Substitutions in a minibinder against a Citrobacter rodentium prophage protein

The target was a prophage protein from Citrobacter rodentium, possibly a single domain of it.

Target sequence: MITPKEAEKRTREIVAEYISVCGCENPNHIRQVLIKLISMASHAIVATNGLDQAIYALHATSDHLRKLPPLYELEITEEGHVRIIGVSRH

Starting binder sequence: SDLEYLRIIREALRKAKKADPNDAWTIAANLSMEHAIDAFEFAESEDPEVRELAKEVLELFEKVMYSKEDLEEYEEEYRERKRRRQ

The predicted pose of the binder on its target:
Amino acid sequence: MITPKEAEKRTREIVAEYISVCGCENPNHIRQVLIKLISMASHAIVATNGLDQAIYALHATSDHLRKLPPLYELEITEEGHVRIIGVSRH
Amino acid sequence: SDLEYLRIIREALRKAKKADPNDAWTIAANLSMEHAIDAFEFAESEDPEVRELAKEVLELFEKVMYSKEDLEEYEEEYRERKRRRQ
């Protein structure tokens, strides 16, 4: 099984590539296509671990978002590729 | 505040440390390299209370999520980012 470090790296890469290939032109497009990604990942948890585990994971993620400031910004390159960039929150 | 930020991270790590492996991974999954990088920066704070809390957070990261080698890599990333911003 991959480590937390490896999972973070691969997830960052996957999310950036997904947004890039969706042809997003504005933040609302990014939100729309990411809602699709969230929905699909949640259903995969339901299928593999059951509804309660999916709901627990979503609640845990929601709680973290409420308590901590944003960690990431998006950068769009001249070629139209998206990068997810970590930012300091102090 | 810096203390409040670090306390939230510490609480998440303490909760994950007490959980069974499945729940621990779920709780810790929302923490990432960026939180560890912030803790390395806060470990250099002029405020002794912030410094000490940041060190505790880094110890918990090692116990809960990251190997020592991973944290050394994250410290180097912090140093590199600091150089680029100056």
């Amino acid at each position: 099984m991959i480590t937390p470090k490896e999972a973070e790296k691969r997830t960052r890469e996957i999310v950036a590539e997904y947004i890039s290939v969706c042809g997003c032109e504005n933040p609302n497009h990014i939100r729309q296509v990411l809602i699709k990604l969230i929905s699909m990942a949640s259903h995969a948890i339901v299928a593999t671990n059951g509804l309660d585990q999916a709901i627990y994971a979503l609640h845990a993620t929601s709680d973290h978002l409420r308590k901590l400031p944003p960690l990431y910004e998006l950068e769009i390159t001249e070629e139209g590729h998206v990068r997810i960039i970590g930012v300091s929150r102090h | 505040s810096d203390l409040e930020y670090l306390r939230i991270i510490r609480e998440a790590l303490r909760k994950a440390k007490k959980a069974d492996p499945n729940d621990a991974w779920t709780i810790a999954a929302n923490l990432s390299m960026e939180h560890a990088i912030d803790a390395f920066e806060f470990a250099e704070s002029e405020d002794p209370e912030v410094r000490e809390l940041a060190k505790e957070v880094l110890e918990l990261f090692e116990k809960v999520m990251y190997s020592k080698e991973d944290l050394e890599e994250y410290e180097e990333e912090y140093r590199e980012r600091k150089r680029r911003r100056q």

All structures and binding effects described here were predicted, and none was measured.

The first mutant, Tyr5Glu, replaced a ring in binder helix 1 that rested on target loop residues Leu68 and Pro69. Computed against the parent sequence (the best design so far), it was flat for binding and was not kept. Glu5 lost target Pro69 but still touched Leu68 and formed a salt bridge with Arg89, plausibly an even trade.

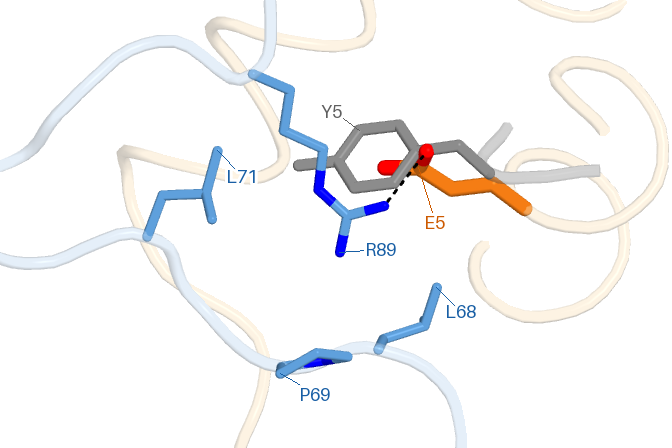
Tyr5Glu near target Leu68, Pro69 and Arg89, with the old side chain gray, the new one orange and target residues blue. Here and below, any dashes link polar atoms that lie close in one sampled model; some don't hold up in repeat predictions, and the text doesn't count them.

Asp2Phe was paired with Asn30Leu. Binder Asp2 grazed target His90, while Asn30, in a binder loop, hydrogen-bonded to target Thr61 and lay against Thr61 and His64. Were the pair adopted, the model indicated, the target would be held more weakly. No reliable complex emerged. Leucine cannot make the hydrogen bond, although either substitution could have been responsible.

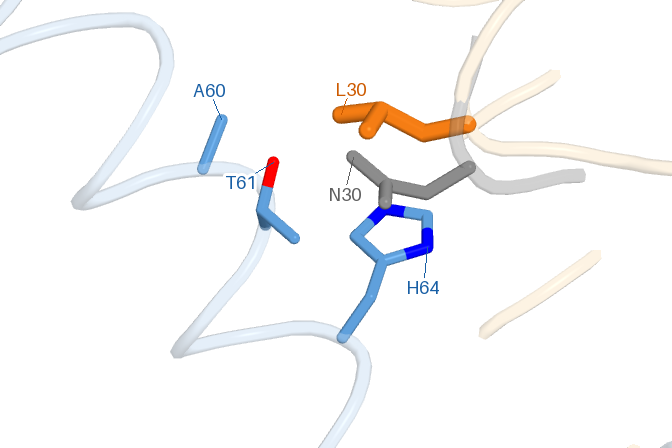
Asn30Leu beside target Ala60, Thr61 and His64.

The next mutant combined Glu34Val and Asp70Tyr. Glu34, in binder helix 3, paired with target Arg12 and lay across Leu71, Tyr72 and Gly86; Asp70, in helix 5, paired with target Lys5. This form was predicted to grip the target less tightly. Its placement was uncertain, perhaps because both acidic partners of these basic residues were removed at once.

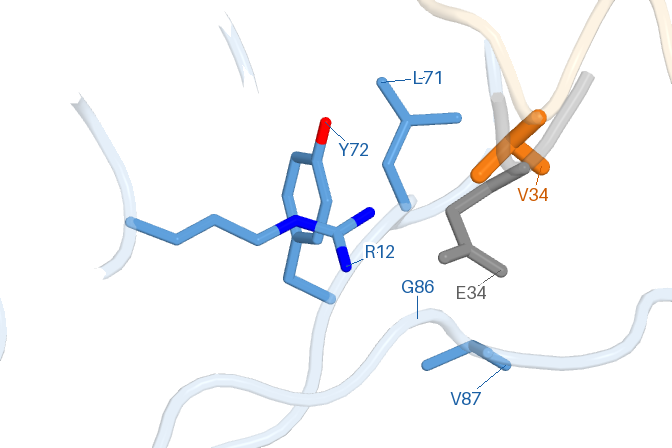
Glu34Val near target Arg12, Leu71, Tyr72 and Gly86.

Asn30Met changed only the binder loop residue that met target Thr61 and His64. It appeared detrimental to predicted binding, and the model could not settle on a docked arrangement. A longer, nonpolar side chain was probably a poor substitute for the small amide bonded to Thr61.

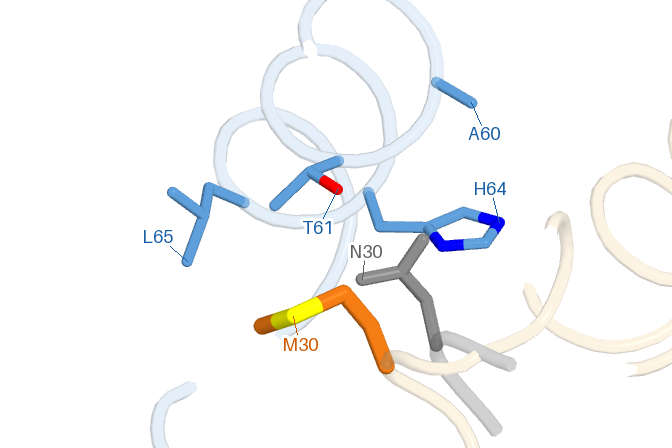
Asn30Met beside target Thr61 and His64.

Trp25Val shrank a residue of binder helix 2 that covered target Met1 and Pro4. It was expected to leave binding as it was, and the parent sequence stood. Val25 made no lasting contact, while binder Tyr66 reached target Pro4, suggesting that the tryptophan was dispensable.

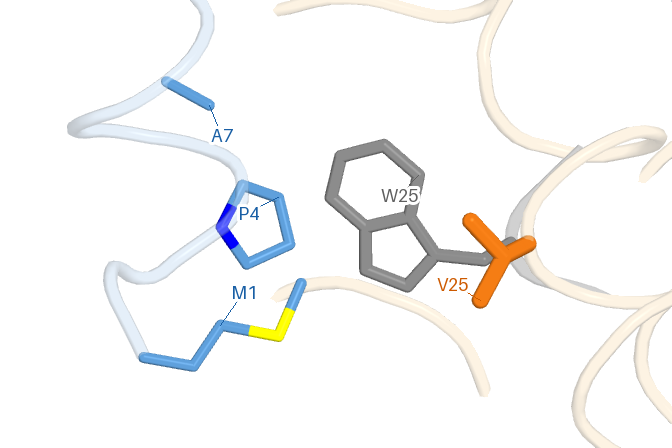
Trp25Val near target Met1, Pro4 and Ala7.

Ile8Phe enlarged a side chain of binder helix 1 that sat against target Lys67 and Leu68. Relative to the parent sequence, the computed effect on binding was negative. The mutant could not be placed with confidence; a rigid ring may have crowded a space that fitted isoleucine.

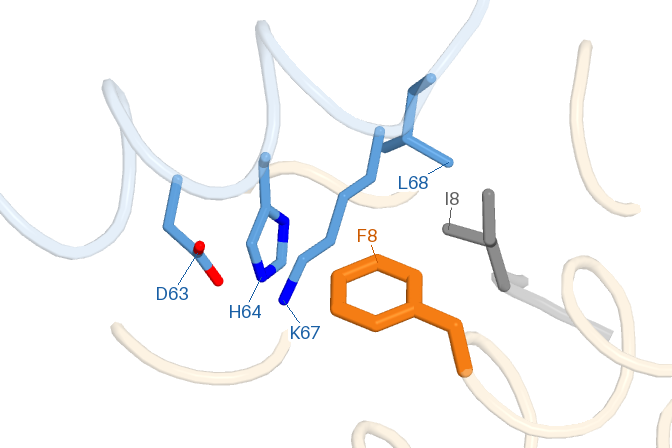
Ile8Phe beside target His64, Lys67 and Leu68.

Tyr74Phe removed a hydroxyl in binder helix 5, where the tyrosine only brushed target Lys5 and Glu8. With this substitution, the model indicated, the target would be held more tightly, and it entered the parent sequence. Phe74 packed against target Lys5, and binder Met33 and Met65 gained contact with target Glu8 and Pro4, respectively. Losing the hydroxyl may have let this region settle closer to the target helix.

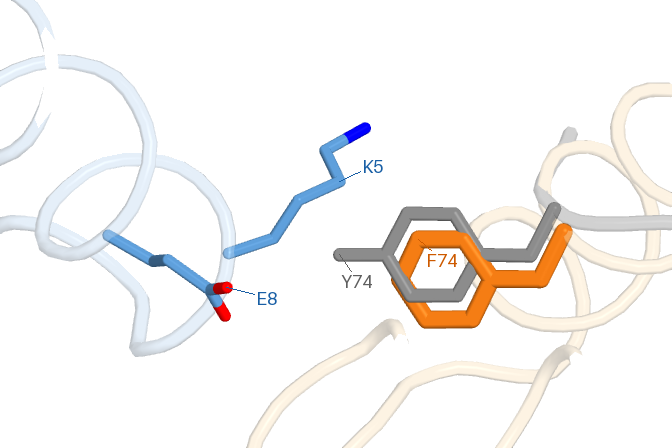
Tyr74Phe near target Lys5 and Glu8.

Glu34Met replaced the binder acid that bridged to target Arg12 while resting on Leu71, Tyr72 and Gly86. The Glu34Met form had a weaker predicted grip. Methionine preserved the packing and added target Val87, but the salt bridge disappeared, as did the contact of binder Met33 with target Glu8. Extra nonpolar contact apparently could not replace the charge.

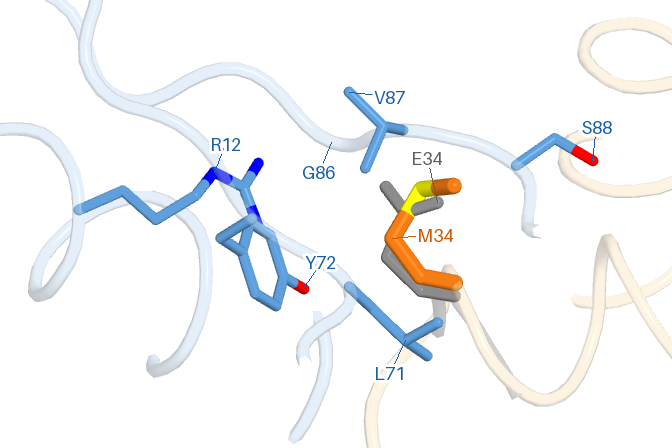
Glu34Met among target Arg12, Leu71, Tyr72, Gly86 and Val87.

His35Tyr altered a residue of binder helix 3 lying on target Leu68 and Leu71. It appeared inconsequential for computed binding and was set aside. Tyr35 retained both leucines and hydrogen-bonded to target His64, but binder Glu41 lost its bond to target His90, possibly cancelling the gain.

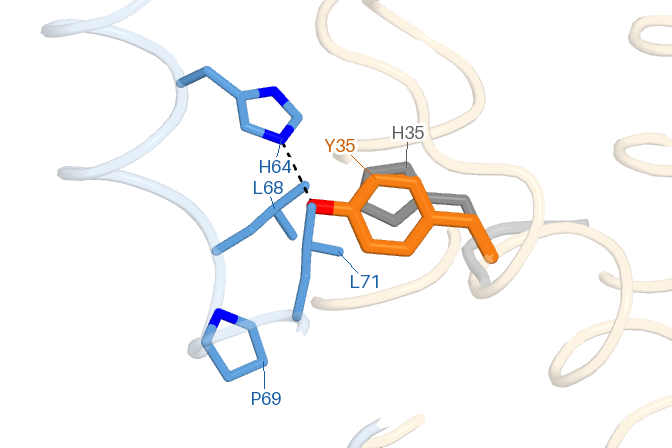
His35Tyr near target His64, Leu68 and Leu71.

His35Tyr was then combined with Phe42Asp, also in binder helix 3. His35 contacted the same target leucines, and Phe42 leaned on target Arg89. The pair was expected to improve binding, and both substitutions were carried forward. Tyr35 stayed on the leucines, while Asp42 formed a salt bridge with target Arg89 and a hydrogen bond with His90. Since His35Tyr alone had been neutral, the gain probably came from placing an acid beside this basic end of the target, perhaps with help from the tyrosine.

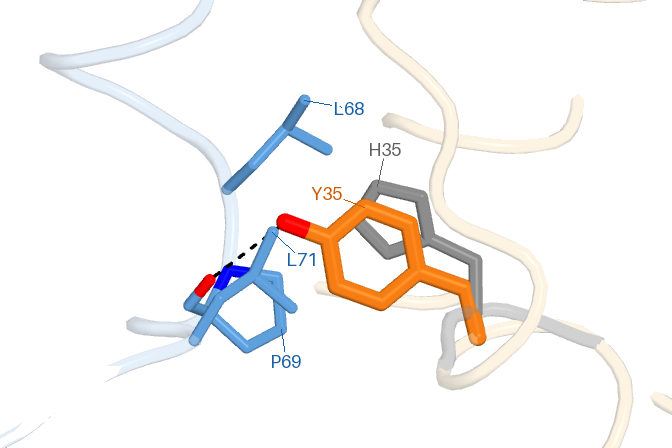
His35Tyr beside target Leu68, Pro69 and Leu71.

Tyr5Glu returned alongside Asn30Ser. Binder Tyr5 now touched target Leu68, Pro69 and Arg89, and Asn30 still engaged target Thr61 and His64. Computed against the parent sequence, the pair was strongly negative for binding and yielded no dependable complex. Serine may have been too short to stand in for asparagine, but Tyr5Glu had been tolerated only in an earlier background, so the cause remained open.

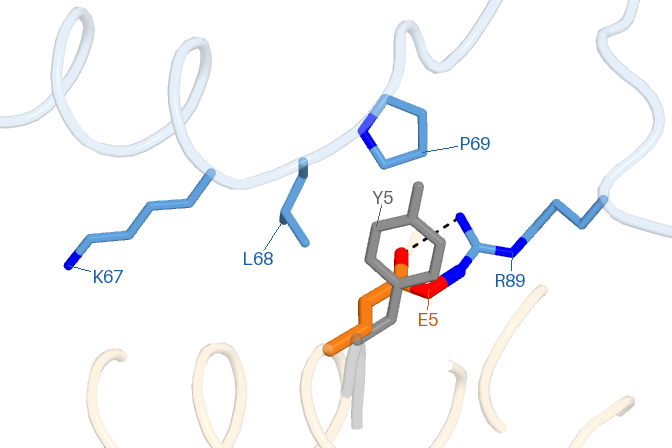
Tyr5Glu near target Leu68, Pro69 and Arg89.

Tyr35Lys and Asp38Asn both fell in binder helix 3. Tyr35 covered target Leu68 and Leu71, while Asp38 paired with target Arg89 and touched His90. Adopting them would, by prediction, leave the target held far more weakly. No convincing binding mode was found. Together they put a charge against nonpolar residues and removed an acid from Arg89, and either could have been costly.

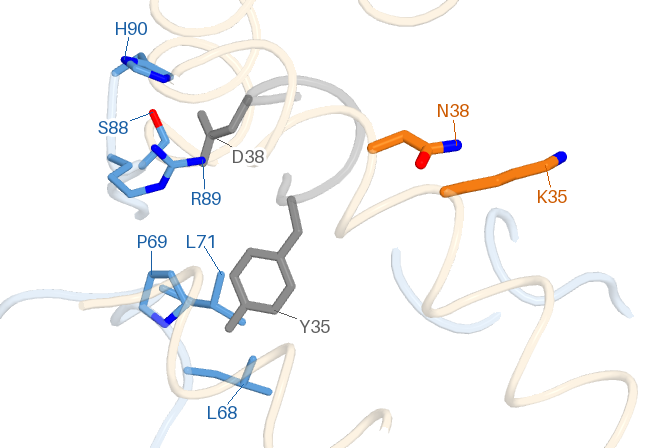
Tyr35Lys and Asp38Asn laid onto the earlier design's pose, near target Leu68, Leu71, Arg89 and His90.

Tyr5Phe took the hydroxyl from the binder ring resting on target Leu68, Pro69 and Arg89. This form was modelled to grip the target about as tightly, and was not retained. Phe5 made the same contacts, so the ring seemed sufficient in this background.

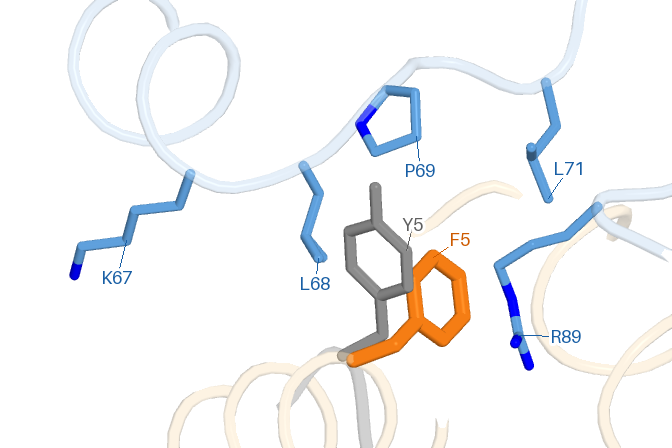
Tyr5Phe beside target Leu68, Pro69 and Arg89.

Tyr66Arg changed a binder loop residue that lay against target Lys5. It appeared highly detrimental to predicted binding. Arg66 touched target Pro4 instead, binder Tyr5 and Asp70 lost packing on target Leu68 and Lys5, respectively, and binder Glu34 came near the like-charged target Glu8. A positive charge next to Lys5 may have shifted the whole binder.

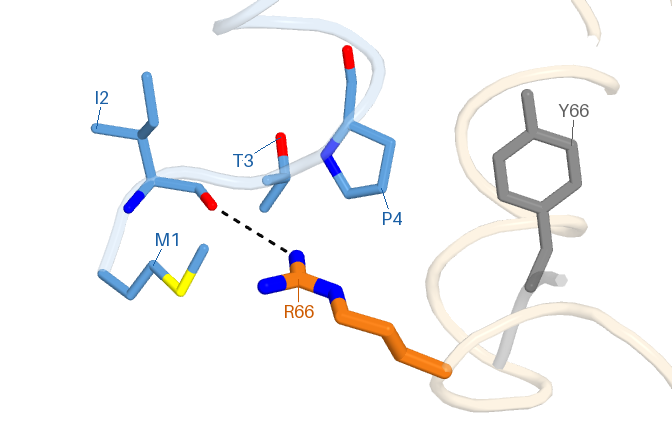
Tyr66Arg near target Met1 to Pro4, with the old binder laid onto the new pose.

Met33Glu was made together with Phe74Leu. Met33, in binder helix 3, lay along target Lys5, Glu8 and Lys9, with a backbone hydrogen bond to Glu8; binder Phe74 touched target Lys5. The mutant was expected to weaken binding greatly. Glu33 kept the backbone bond and paired with target Arg12, but sat close to the negative Glu8. Leu74 still reached target Lys5, yet binder Asp70 and Glu73 lost salt bridges to target Lys5 and Lys9, respectively. Repulsion and the loss of the ring were both plausible causes.

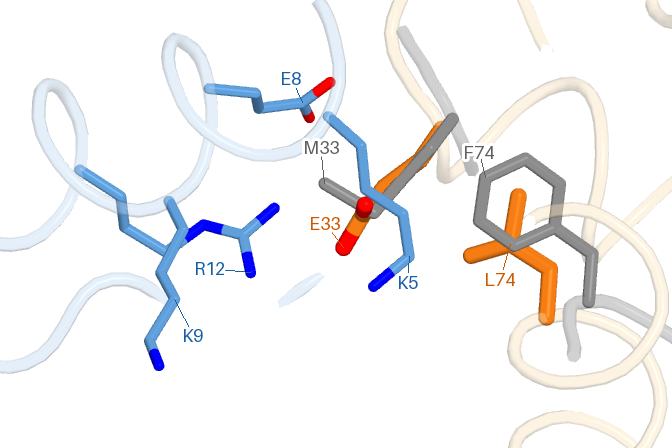
Met33Glu and Phe74Leu near target Lys5, Glu8, Lys9 and Arg12.

Asp38Glu was paired with Phe74Ile. Binder Asp38 engaged target Arg89 and His90, and Phe74 rested on target Lys5. Compared with the parent sequence, the computed outcome was negative for binding. Glu38 kept the salt bridge and added hydrogen bonds to target Ser88 and the Arg89 backbone, and Ile74 still touched Lys5. However, binder Met33 lost packing on target Glu8 and Lys9, and binder Asp70 again lost its bridge to Lys5. That recurrence suggested a role for the ring at position 74, though neither mutant isolated it.

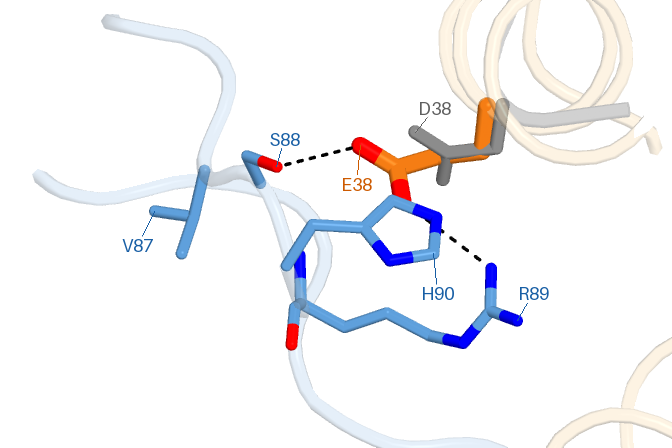
Asp38Glu beside target Ser88, Arg89 and His90.

Leu31Phe enlarged a binder loop residue that made only glancing contact with target Glu8. With it, the target was predicted to be held more tightly, and the mutant became the parent sequence. Phe31 packed against target His64 and Leu68, while binder Tyr35 gave up Leu68 and binder Ser32 and Tyr66 gained contact with target Glu8. The ring probably filled space that leucine had left unused.

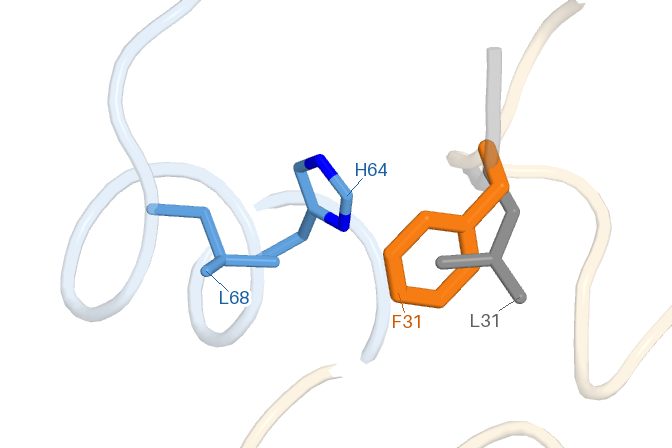
Leu31Phe beside target His64 and Leu68.

Ala12Asp introduced a charge in binder helix 1, at a position with no persistent target contact. This form was predicted to grip the target far less tightly, and its docking was unresolved. The contacts did not explain the result, although aspartate may have disturbed the binder's own helix packing.

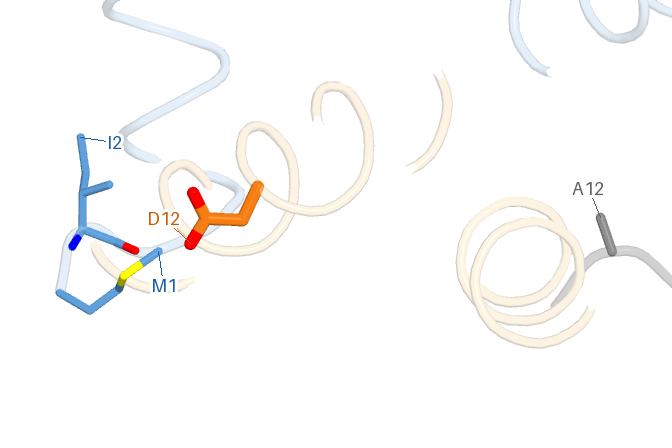
Ala12Asp laid onto the earlier design's pose, with target Met1 and Ile2.

Tyr5Phe was tried again with binder Phe31 present, Tyr5 still resting on target Leu68, Pro69 and Arg89. This time it appeared highly detrimental to computed binding. Phe5 kept those contacts, but binder Phe31 lost target Leu68 to Tyr35, and binder Ser32 and Glu41 lost contact with target Glu8 and Ser88, respectively. These shifts hardly explained so large a drop, but the hydroxyl's importance seemed to depend on the surrounding sequence.

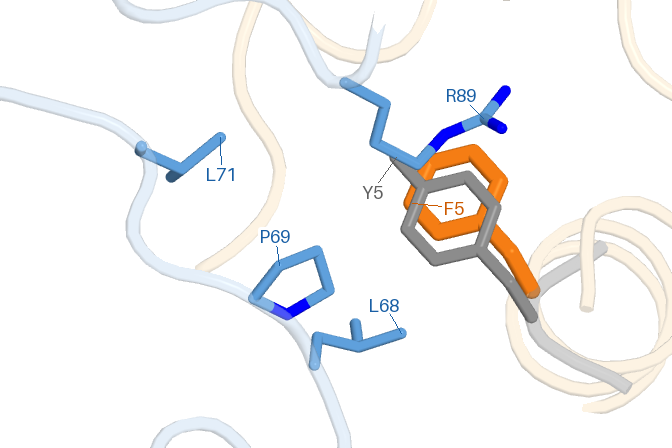
Tyr5Phe near target Leu68, Pro69, Leu71 and Arg89.

The best design carried Leu31Phe, His35Tyr, Phe42Asp and Tyr74Phe. Its interface was modelled with confidence, and its predicted binding was far better than that of the starting binder.

Final binder sequence: SDLEYLRIIREALRKAKKADPNDAWTIAANFSMEYAIDAFEDAESEDPEVRELAKEVLELFEKVMYSKEDLEEFEEEYRERKRRRQ

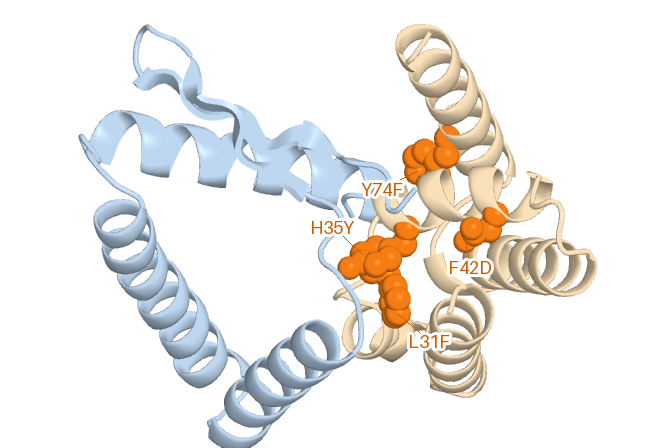
The final complex, with the target pale blue, the binder pale orange and side chains that differ from the start as orange spheres.

Overall, the predictions favored nonpolar cover for the target surface around His64, Leu68, Pro69 and Leu71, supplied by binder Tyr5, Ile8, Phe31 and Tyr35, with binder Asn30 hydrogen-bonded to target Thr61. They favored acids opposite the target's basic residues: Glu34 at Arg12, Asp38 and Asp42 at Arg89, and Asp70 and Glu73 at Lys5. Around target Lys5 and Glu8, they favored uncharged packing from binder Met33, Tyr66 and Phe74, whereas binder Trp25 seemed replaceable. They disfavored replacing binder Asn30 or Glu34, a ring at position 8, aspartate at 12, arginine at 66 and, once Phe31 was present, loss of the Tyr5 hydroxyl. Charges at binder positions 33 and 35 and aliphatic residues at 74 also fared poorly, though these were tested only in combination.